# Editing a minibinder against an HTH AsnC-type domain-containing protein

An arginine on a target strand stood out at this site: it met the starting binder through a salt bridge, a hydrogen bond and packing against an aromatic ring. The target was an HTH AsnC-type domain-containing protein, and the binder a helical miniprotein of 65 residues. All structures and binding outcomes here were computational predictions, not measured results.

Target sequence: MAIDRLDARLLELLADEPRIGVLELSRRLGVARGTAQARLDRLTARGVIRGFGPQVDPAALGYPVTAFATLEIRQGQGNDVRAHLAAVPEVLELHTTTGSGDMLCRLVARSNADLQRVIDRVLGFEGIVRAATAIVMENPVPLRIVPLVRQAADDGDPP

Starting binder: DNKLKYAYLKLQEAKLDLNTAVFIWIRRGGKGYSEKEFKELAKDFADALKEFEKEFIKEYKRRKQ

Predicted complex (target, then binder):
């Protein structure tokens, strides 16, 4: 699924100005309103755009501490572990990784002292047999997509 | 200074990992961690504490100048 340079400009504008309307989007892109709408619809239908929503900072909610927990789980209990962790609000993200039974979990907490409470909540299910935690010191490259969008469009456009 | 912050966070991390091992071992009927693993976690905590003390004293003296 290739995107072209017009798609990339559209995605970049949406990343920079998430509340931009289709009329203004078409003006900024230099295309007809219908063309901008059709591009937006197509990118959404193809799953390139997965959704629209506010980006909320956990630190502003009172959870400035981030940590990653590596979990070892009891064989055969991965679905139950996933269900348990999905019920913990401080678990922002959970991945299964290569190696049977291993998971990587992004956690937030109110303080370094509070992180113990969060970990205890995570460990509340017996299917988790080991855990190791790395506390985030800095996040110098936060989650972002625009540089990848630009690269994908360049790779898709012939010279 | 990032050295003191790093030493503090390593101390918190080491404390958390040791507590996790104890918590799991108690709740799992004396299983889940070996004696060697406990010794390693205990050593990591002790080392992190000594490093934190060293970096704290350095910063304390620097600020008194």
């Amino acid at each position: 699924m290739a995107i072209d340079r017009l798609d990339a400009r559209l995605l970049e504008l949406l990343a920079d100005e998430p509340r931009i309307g289709v009329l203004e989007l078409s003006r900024r892109l230099g295309v007809a309103r219908g063309t901008a709408q059709a591009r937006l619809d197509r990118l959404t239908a193809r799953g390139v755009i997965r959704g629209f929503g506010p980006q909320v900072d956990p630190a502003a909610l009172g959870y400035p501490v981030t940590a990653f927990a590596t979990l070892e789980i009891r064989q055969g209990q991965g679905n139950d572990v996933r269900a348990h962790l999905a019920a913990v609000p401080e678990v922002l993200e959970l991945h299964t990784t290569t190696g049977s039974g291993d998971m990587l979990c992004r956690l937030v907490a109110r303080s370094n002292a509070d992180l113990q409470r969060v970990i205890d909540r995570v460990l509340g299910f017996e299917g988790i047999v080991r855990a190791a935690t790395a506390i985030v010191m800095e996040n110098p490259v936060p989650l972002r997509i625009v540089p990848l969008v630009r690269q994908a469009a360049d790779d898709g456009d012939p010279p | 200074d990032n050295k003191l912050k790093y030493a503090y966070l390593k101390l918190q991390e080491a404390k958390l990992d040791l507590n996790t091992a104890v918590f799991i071992w108690i709740r799992r009927g004396g299983k889940g961690y070996s004696e060697k693993e406990f010794k390693e976690l205990a050593k990591d905590f002790a080392d992190a504490l000594k490093e934190f003390e060293k970096e704290f004293i350095k910063e304390y003296k620097r600020r008194k100048q």

That arginine, target Arg130, contacted Gly32 and Tyr33 in the binder's loop and Glu37 in its second helix. The binder's first helix lay along the same strand and a neighboring target helix. Each variant was made from, and compared with, the best design so far, called the incumbent.

## 1. Leu16Ile

Leu16Ile scored above the starting design and became the incumbent. In the first helix, leucine had rested against target Leu115 and Gln116. Isoleucine kept the former and reached target Ile119 and Thr133, suggesting a better fit to this largely nonpolar patch, although binder Lys5 lost its hydrogen bond to the target Met137 backbone.

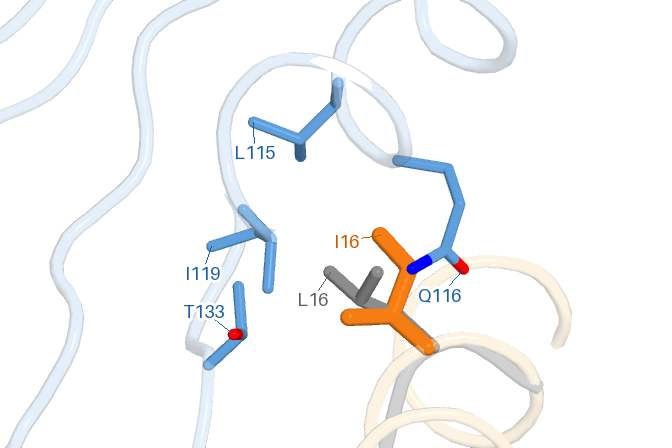
Leu16Ile is shown with the old side chain gray, the new one orange, and target Leu115, Gln116, Ile119 and Thr133 blue. Throughout, dashed lines are the polar contacts of just the one model drawn; the discussion ignores those that don't recur across predictions.

## 2. Tyr6Asn + Glu13Leu + Tyr33Trp

Tyr6Asn + Glu13Leu + Tyr33Trp scored far below the incumbent and was discarded. The binder could no longer be placed reliably. Previously, its Tyr6 had touched target Met137, its Tyr33 had touched target Arg130, and its Glu13 had hydrogen-bonded to the target Ile135 backbone. Leucine's side chain cannot make that bond, but no single edit could be blamed.

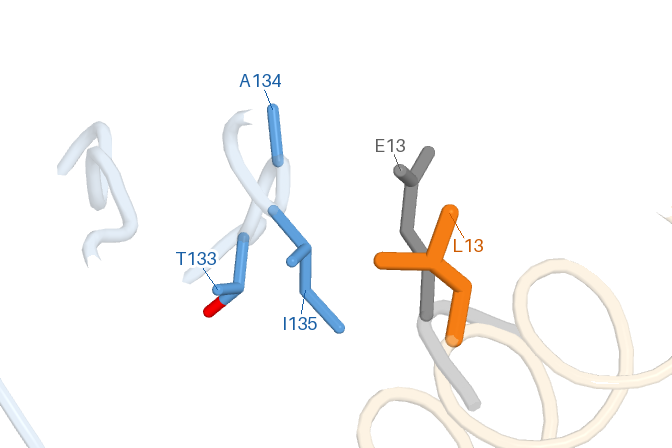
Glu13Leu is shown beside target Thr133, Ala134 and Ile135.

## 3. Gln12Ile + Ile24Leu + Arg28Asn

With Gln12Ile + Ile24Leu + Arg28Asn, the modelled interface improved, and all three first-helix edits were kept. Binder Ile12 settled against target Asn112 and Ile135, which glutamine had only grazed, while Leu24 exchanged target Val129 for Leu123. Binder Asn28 hydrogen-bonded to target Arg74 and the Val129 backbone. Removing a positive charge beside that arginine plausibly helped, though this was not tested alone.

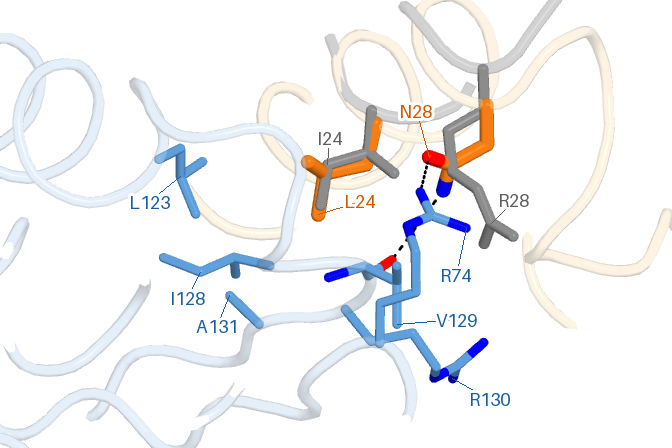
Ile24Leu and Arg28Asn appear with target Arg74, Leu123, Val129 and Arg130.

## 4. Asp17Thr

Asp17Thr was predicted to diminish binding and was dropped. From the middle of the first helix, aspartate had hydrogen-bonded to the backbone of target Thr133. Threonine hardly reached that residue, probably because its hydroxyl sits closer to the helix.

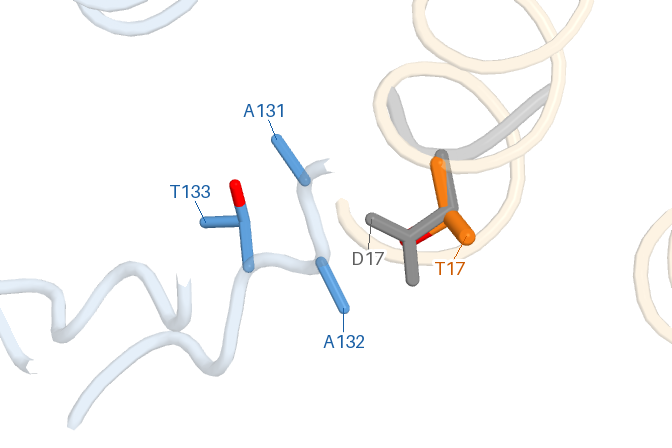
Asp17Thr is drawn with target Ala131, Ala132 and Thr133.

## 5. Glu13Tyr

Glu13Tyr scored far below the incumbent, which stayed. Glutamate had lain along target Thr133, Ala134 and Ile135, bonding to the last one's backbone, whereas the variant had no dependable predicted placement. Together with variant 2, this suggested that the strand suited a flexible hydrogen-bond acceptor better than a bulky, more hydrophobic group.

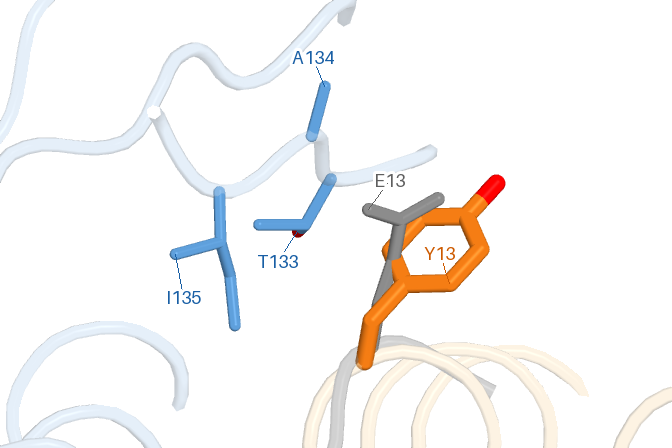
Target Thr133, Ala134 and Ile135 are shown around Glu13Tyr.

## 6. Leu24Val

The modelled interface deteriorated with Leu24Val, so leucine remained. It had contacted target Leu123 and Arg130, while valine touched only Val129. Binder Glu13 also lost its bond to the target Ile135 backbone, so the shorter side chain may have altered how the helix sat.

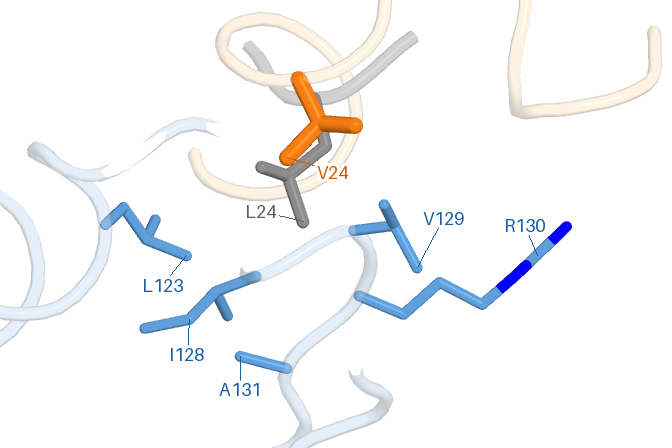
Leu24Val appears among target Leu123, Val129 and Arg130.

## 7. Asp17Asn

Asp17Asn was predicted to boost binding and was carried forward. Asparagine preserved the bond to the target Thr133 backbone and added packing against Ala132, although binder Glu13 lost contact with target Thr133. A neutral amide offers similar reach to aspartate and probably cost less to withdraw from water.

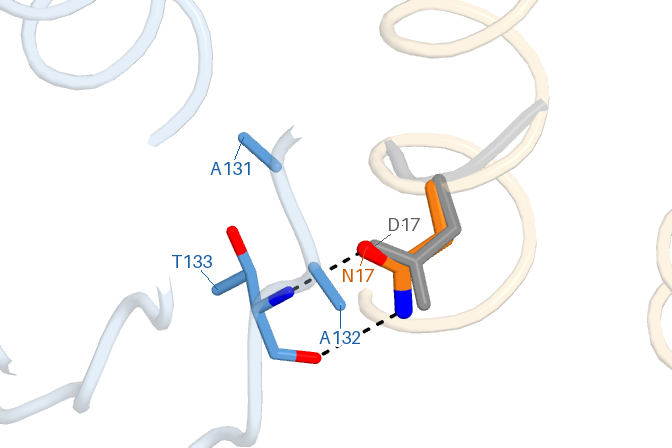
Asp17Asn is shown beside target Ala131, Ala132 and Thr133.

## 8. Arg27Leu + Tyr33Phe

Arg27Leu + Tyr33Phe made the modelled interface deteriorate sharply, and neither edit was kept. Late in the first helix, Arg27 had hydrogen-bonded to the backbones of target Leu123, Phe125 and Ile128; leucine merely brushed Leu123. In the loop, Phe33 still leaned on target Arg130 but lacked tyrosine's bond to the Ala131 backbone. Binder Asn28 also lost its bond to target Val129. These lost bonds probably explained the decline, but the edits' shares were unresolved.

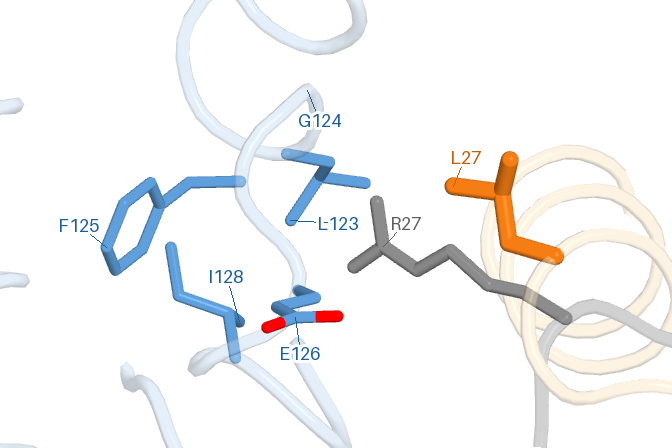
Arg27Leu is drawn with target Leu123, Phe125, Glu126 and Ile128.

## 9. Lys5Tyr + Ile26Lys

Lys5Tyr + Ile26Lys scored above the incumbent and replaced it. Early in the first helix, Lys5 had scarcely touched target Met137, whereas Tyr5 hydrogen-bonded to target Asn112. Binder Tyr6 gained packing and a hydrogen bond with target Glu138, and binder Leu9 reached target Ile135. Position 26 had no stable target contact before or after, but its contribution could not be excluded.

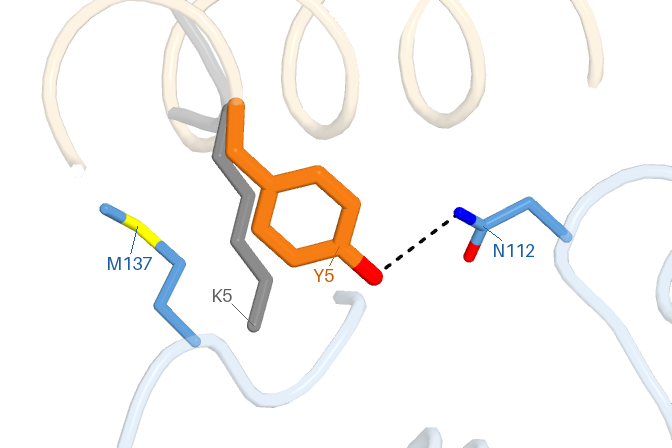
Lys5Tyr appears with target Asn112 and Met137.

## 10. Tyr5Lys + Asn19Ser

Tyr5Lys + Asn19Ser scored about level with the incumbent and was not adopted. The bond to target Asn112 disappeared, as did binder Leu9's contact with target Ile135. Midway along the helix, serine preserved asparagine's hydrogen bond to target Gln116, and binder Lys15 gained one there. Either the changes offset each other or Tyr5 mattered little.

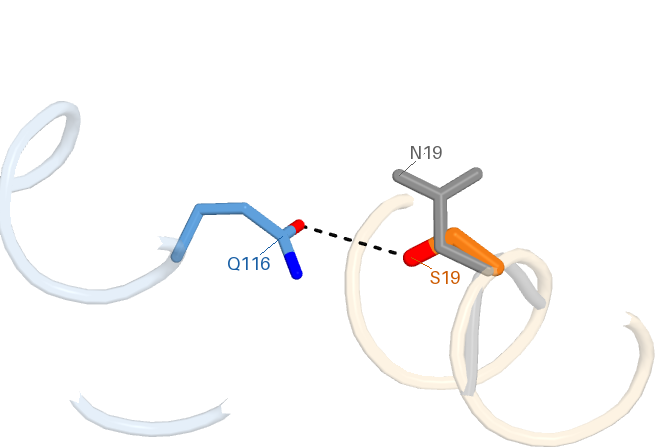
Asn19Ser is shown beside target Gln116.

## 11. Glu37Asp

Glu37Asp left predicted binding essentially unchanged, and glutamate stayed. Both acids formed a salt bridge from the second helix to target Arg130, so this pairing apparently tolerated a shorter side chain.

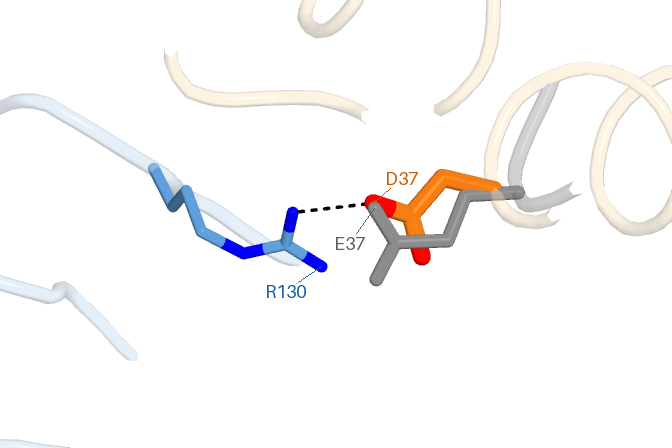
Glu37Asp is drawn with target Arg130.

## 12. Asn17Glu + Gly32Pro + Tyr33Arg

Asn17Glu + Gly32Pro + Tyr33Arg was predicted to diminish binding greatly and was rejected. Binder Glu17 still bonded to the target Thr133 backbone. In the loop, however, proline lost glycine's backbone bond to target Arg130, and Arg33 put a like charge beside it in place of tyrosine's contacts. Binder Glu13 and Asn28 lost their bonds to the target backbone too. New links from binder Gly29 and Lys31 to target Arg74 and Glu72, respectively, evidently did not compensate. Loop disruption was a plausible but unisolated cause.

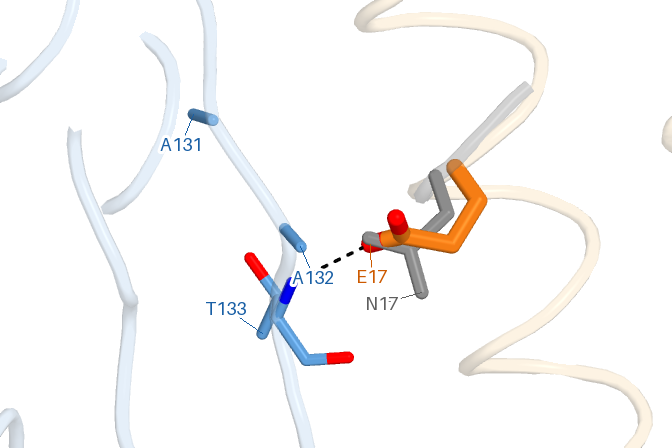
Target Ala131, Ala132 and Thr133 are shown around Asn17Glu.

## 13. Ile12Gln

The modelled interface held roughly steady with Ile12Gln, and isoleucine was retained. Glutamine kept contact with target Asn112 but not Ile135. Binder Ile16 regained target Thr133, while binder Tyr5 lost its hydrogen bond. This reversion suggested that variant 3 owed more to its other edits.

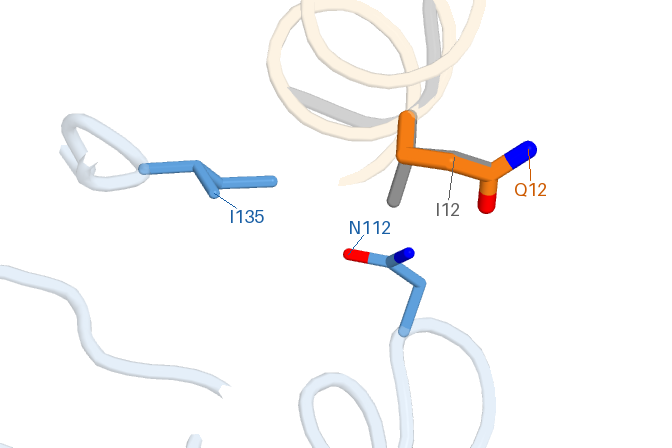
Ile12Gln appears with target Asn112 and Ile135.

## 14. Leu24Glu

Leu24Glu scored far below the incumbent and was set aside. Leucine had nestled against target Val129, Arg130 and Ala131; glutamate kept only Val129. Binder Tyr33 lost its bond to target Ala131, and binder Leu9 its contact with target Ile135. Despite the nearby arginine, this spot seemed to favor nonpolar bulk over an acid.

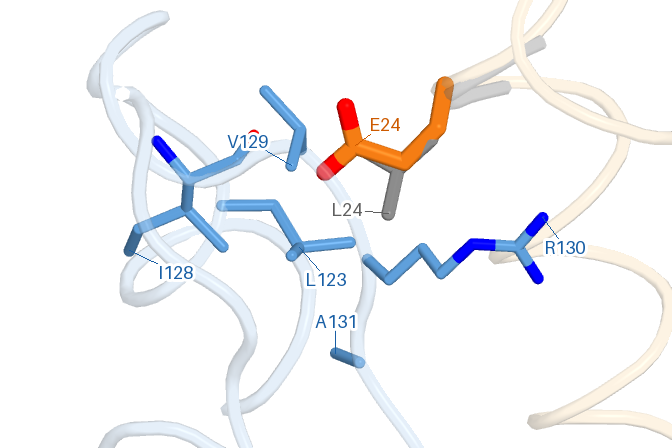
Leu24Glu is shown among target Val129, Arg130 and Ala131.

## 15. Tyr6Phe

Tyr6Phe made no clear difference to predicted binding, so the incumbent stood. Either ring, early in the first helix, lay against target Met137 and Glu138. Tyrosine's hydrogen bond to the latter therefore appeared dispensable.

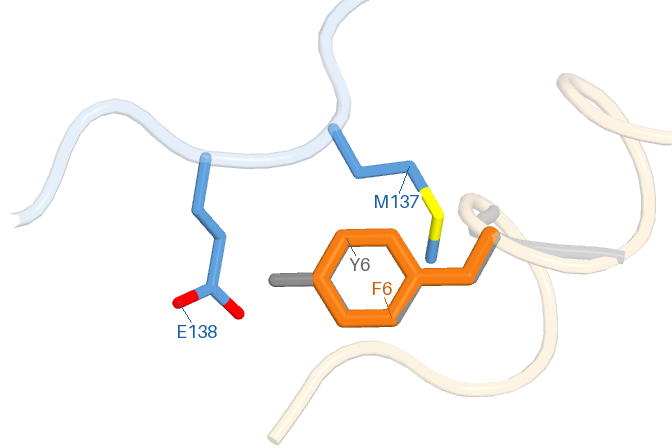
Tyr6Phe is drawn with target Met137 and Glu138.

## 16. Ile16Phe

With Ile16Phe, the modelled interface deteriorated, and isoleucine stayed. The ring kept target Ile119 but traded Leu115 for Gln116 and Thr133. Binder Tyr5 and Tyr8 lost target Asn112, and binder Leu9 lost target Ile135, suggesting that the extra bulk displaced the start of the helix.

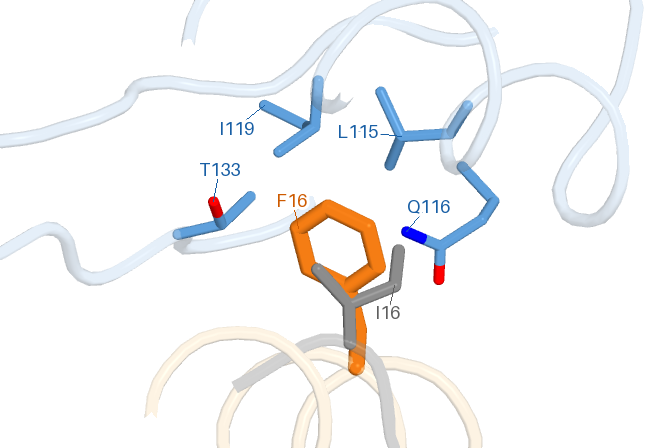
Ile16Phe appears among target Leu115, Gln116, Ile119 and Thr133.

## 17. Tyr8His

Tyr8His scored about the same as the incumbent and was not kept. Histidine lacked this first-helix tyrosine's packing against target Asn112, and binder Tyr5 lost its bond there as well. Those contacts apparently contributed little.

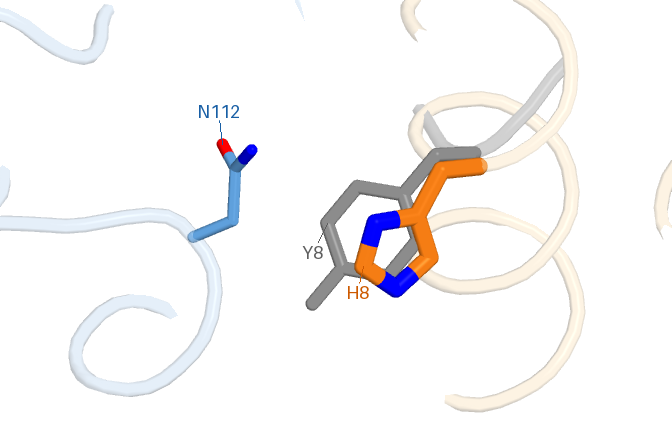
Tyr8His is shown beside target Asn112.

## The final design and the target's preferences

Variant 9 was the best overall and scored far above the start, with a confidently predicted interface. It carried Lys5Tyr + Gln12Ile + Leu16Ile + Asp17Asn + Ile24Leu + Ile26Lys + Arg28Asn.

Final binder: DNKLYYAYLKLIEAKINLNTAVFLWKRNGGKGYSEKEFKELAKDFADALKEFEKEFIKEYKRRKQ

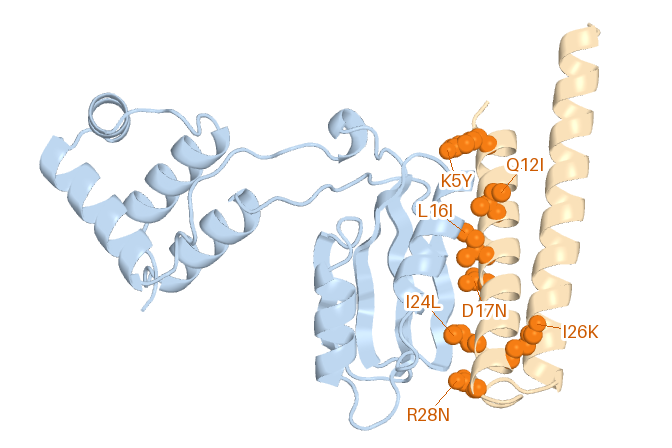
The final complex is shown with the target pale blue, the binder pale orange, and side chains that differ from the start as orange spheres.

The predictions favored a binder that hydrogen-bonded to the target's backbone: glutamate at 13, asparagine at 17 and, judging only from combined edits, arginine at 27, asparagine at 28 and tyrosine at 33. They also favored medium-sized aliphatic side chains, with isoleucine at 16 against the target helix and leucine at 24 against the strand. Binder positions 6, 8, 12 and 37 tolerated the single edits tried.

The predictions disfavored aromatic rings at 13 or 16, threonine at 17, and valine or glutamate at 24. With less certainty, they favored keeping glycine at 32 and avoiding positive charges at 28 and 33, beside target Arg74 and Arg130.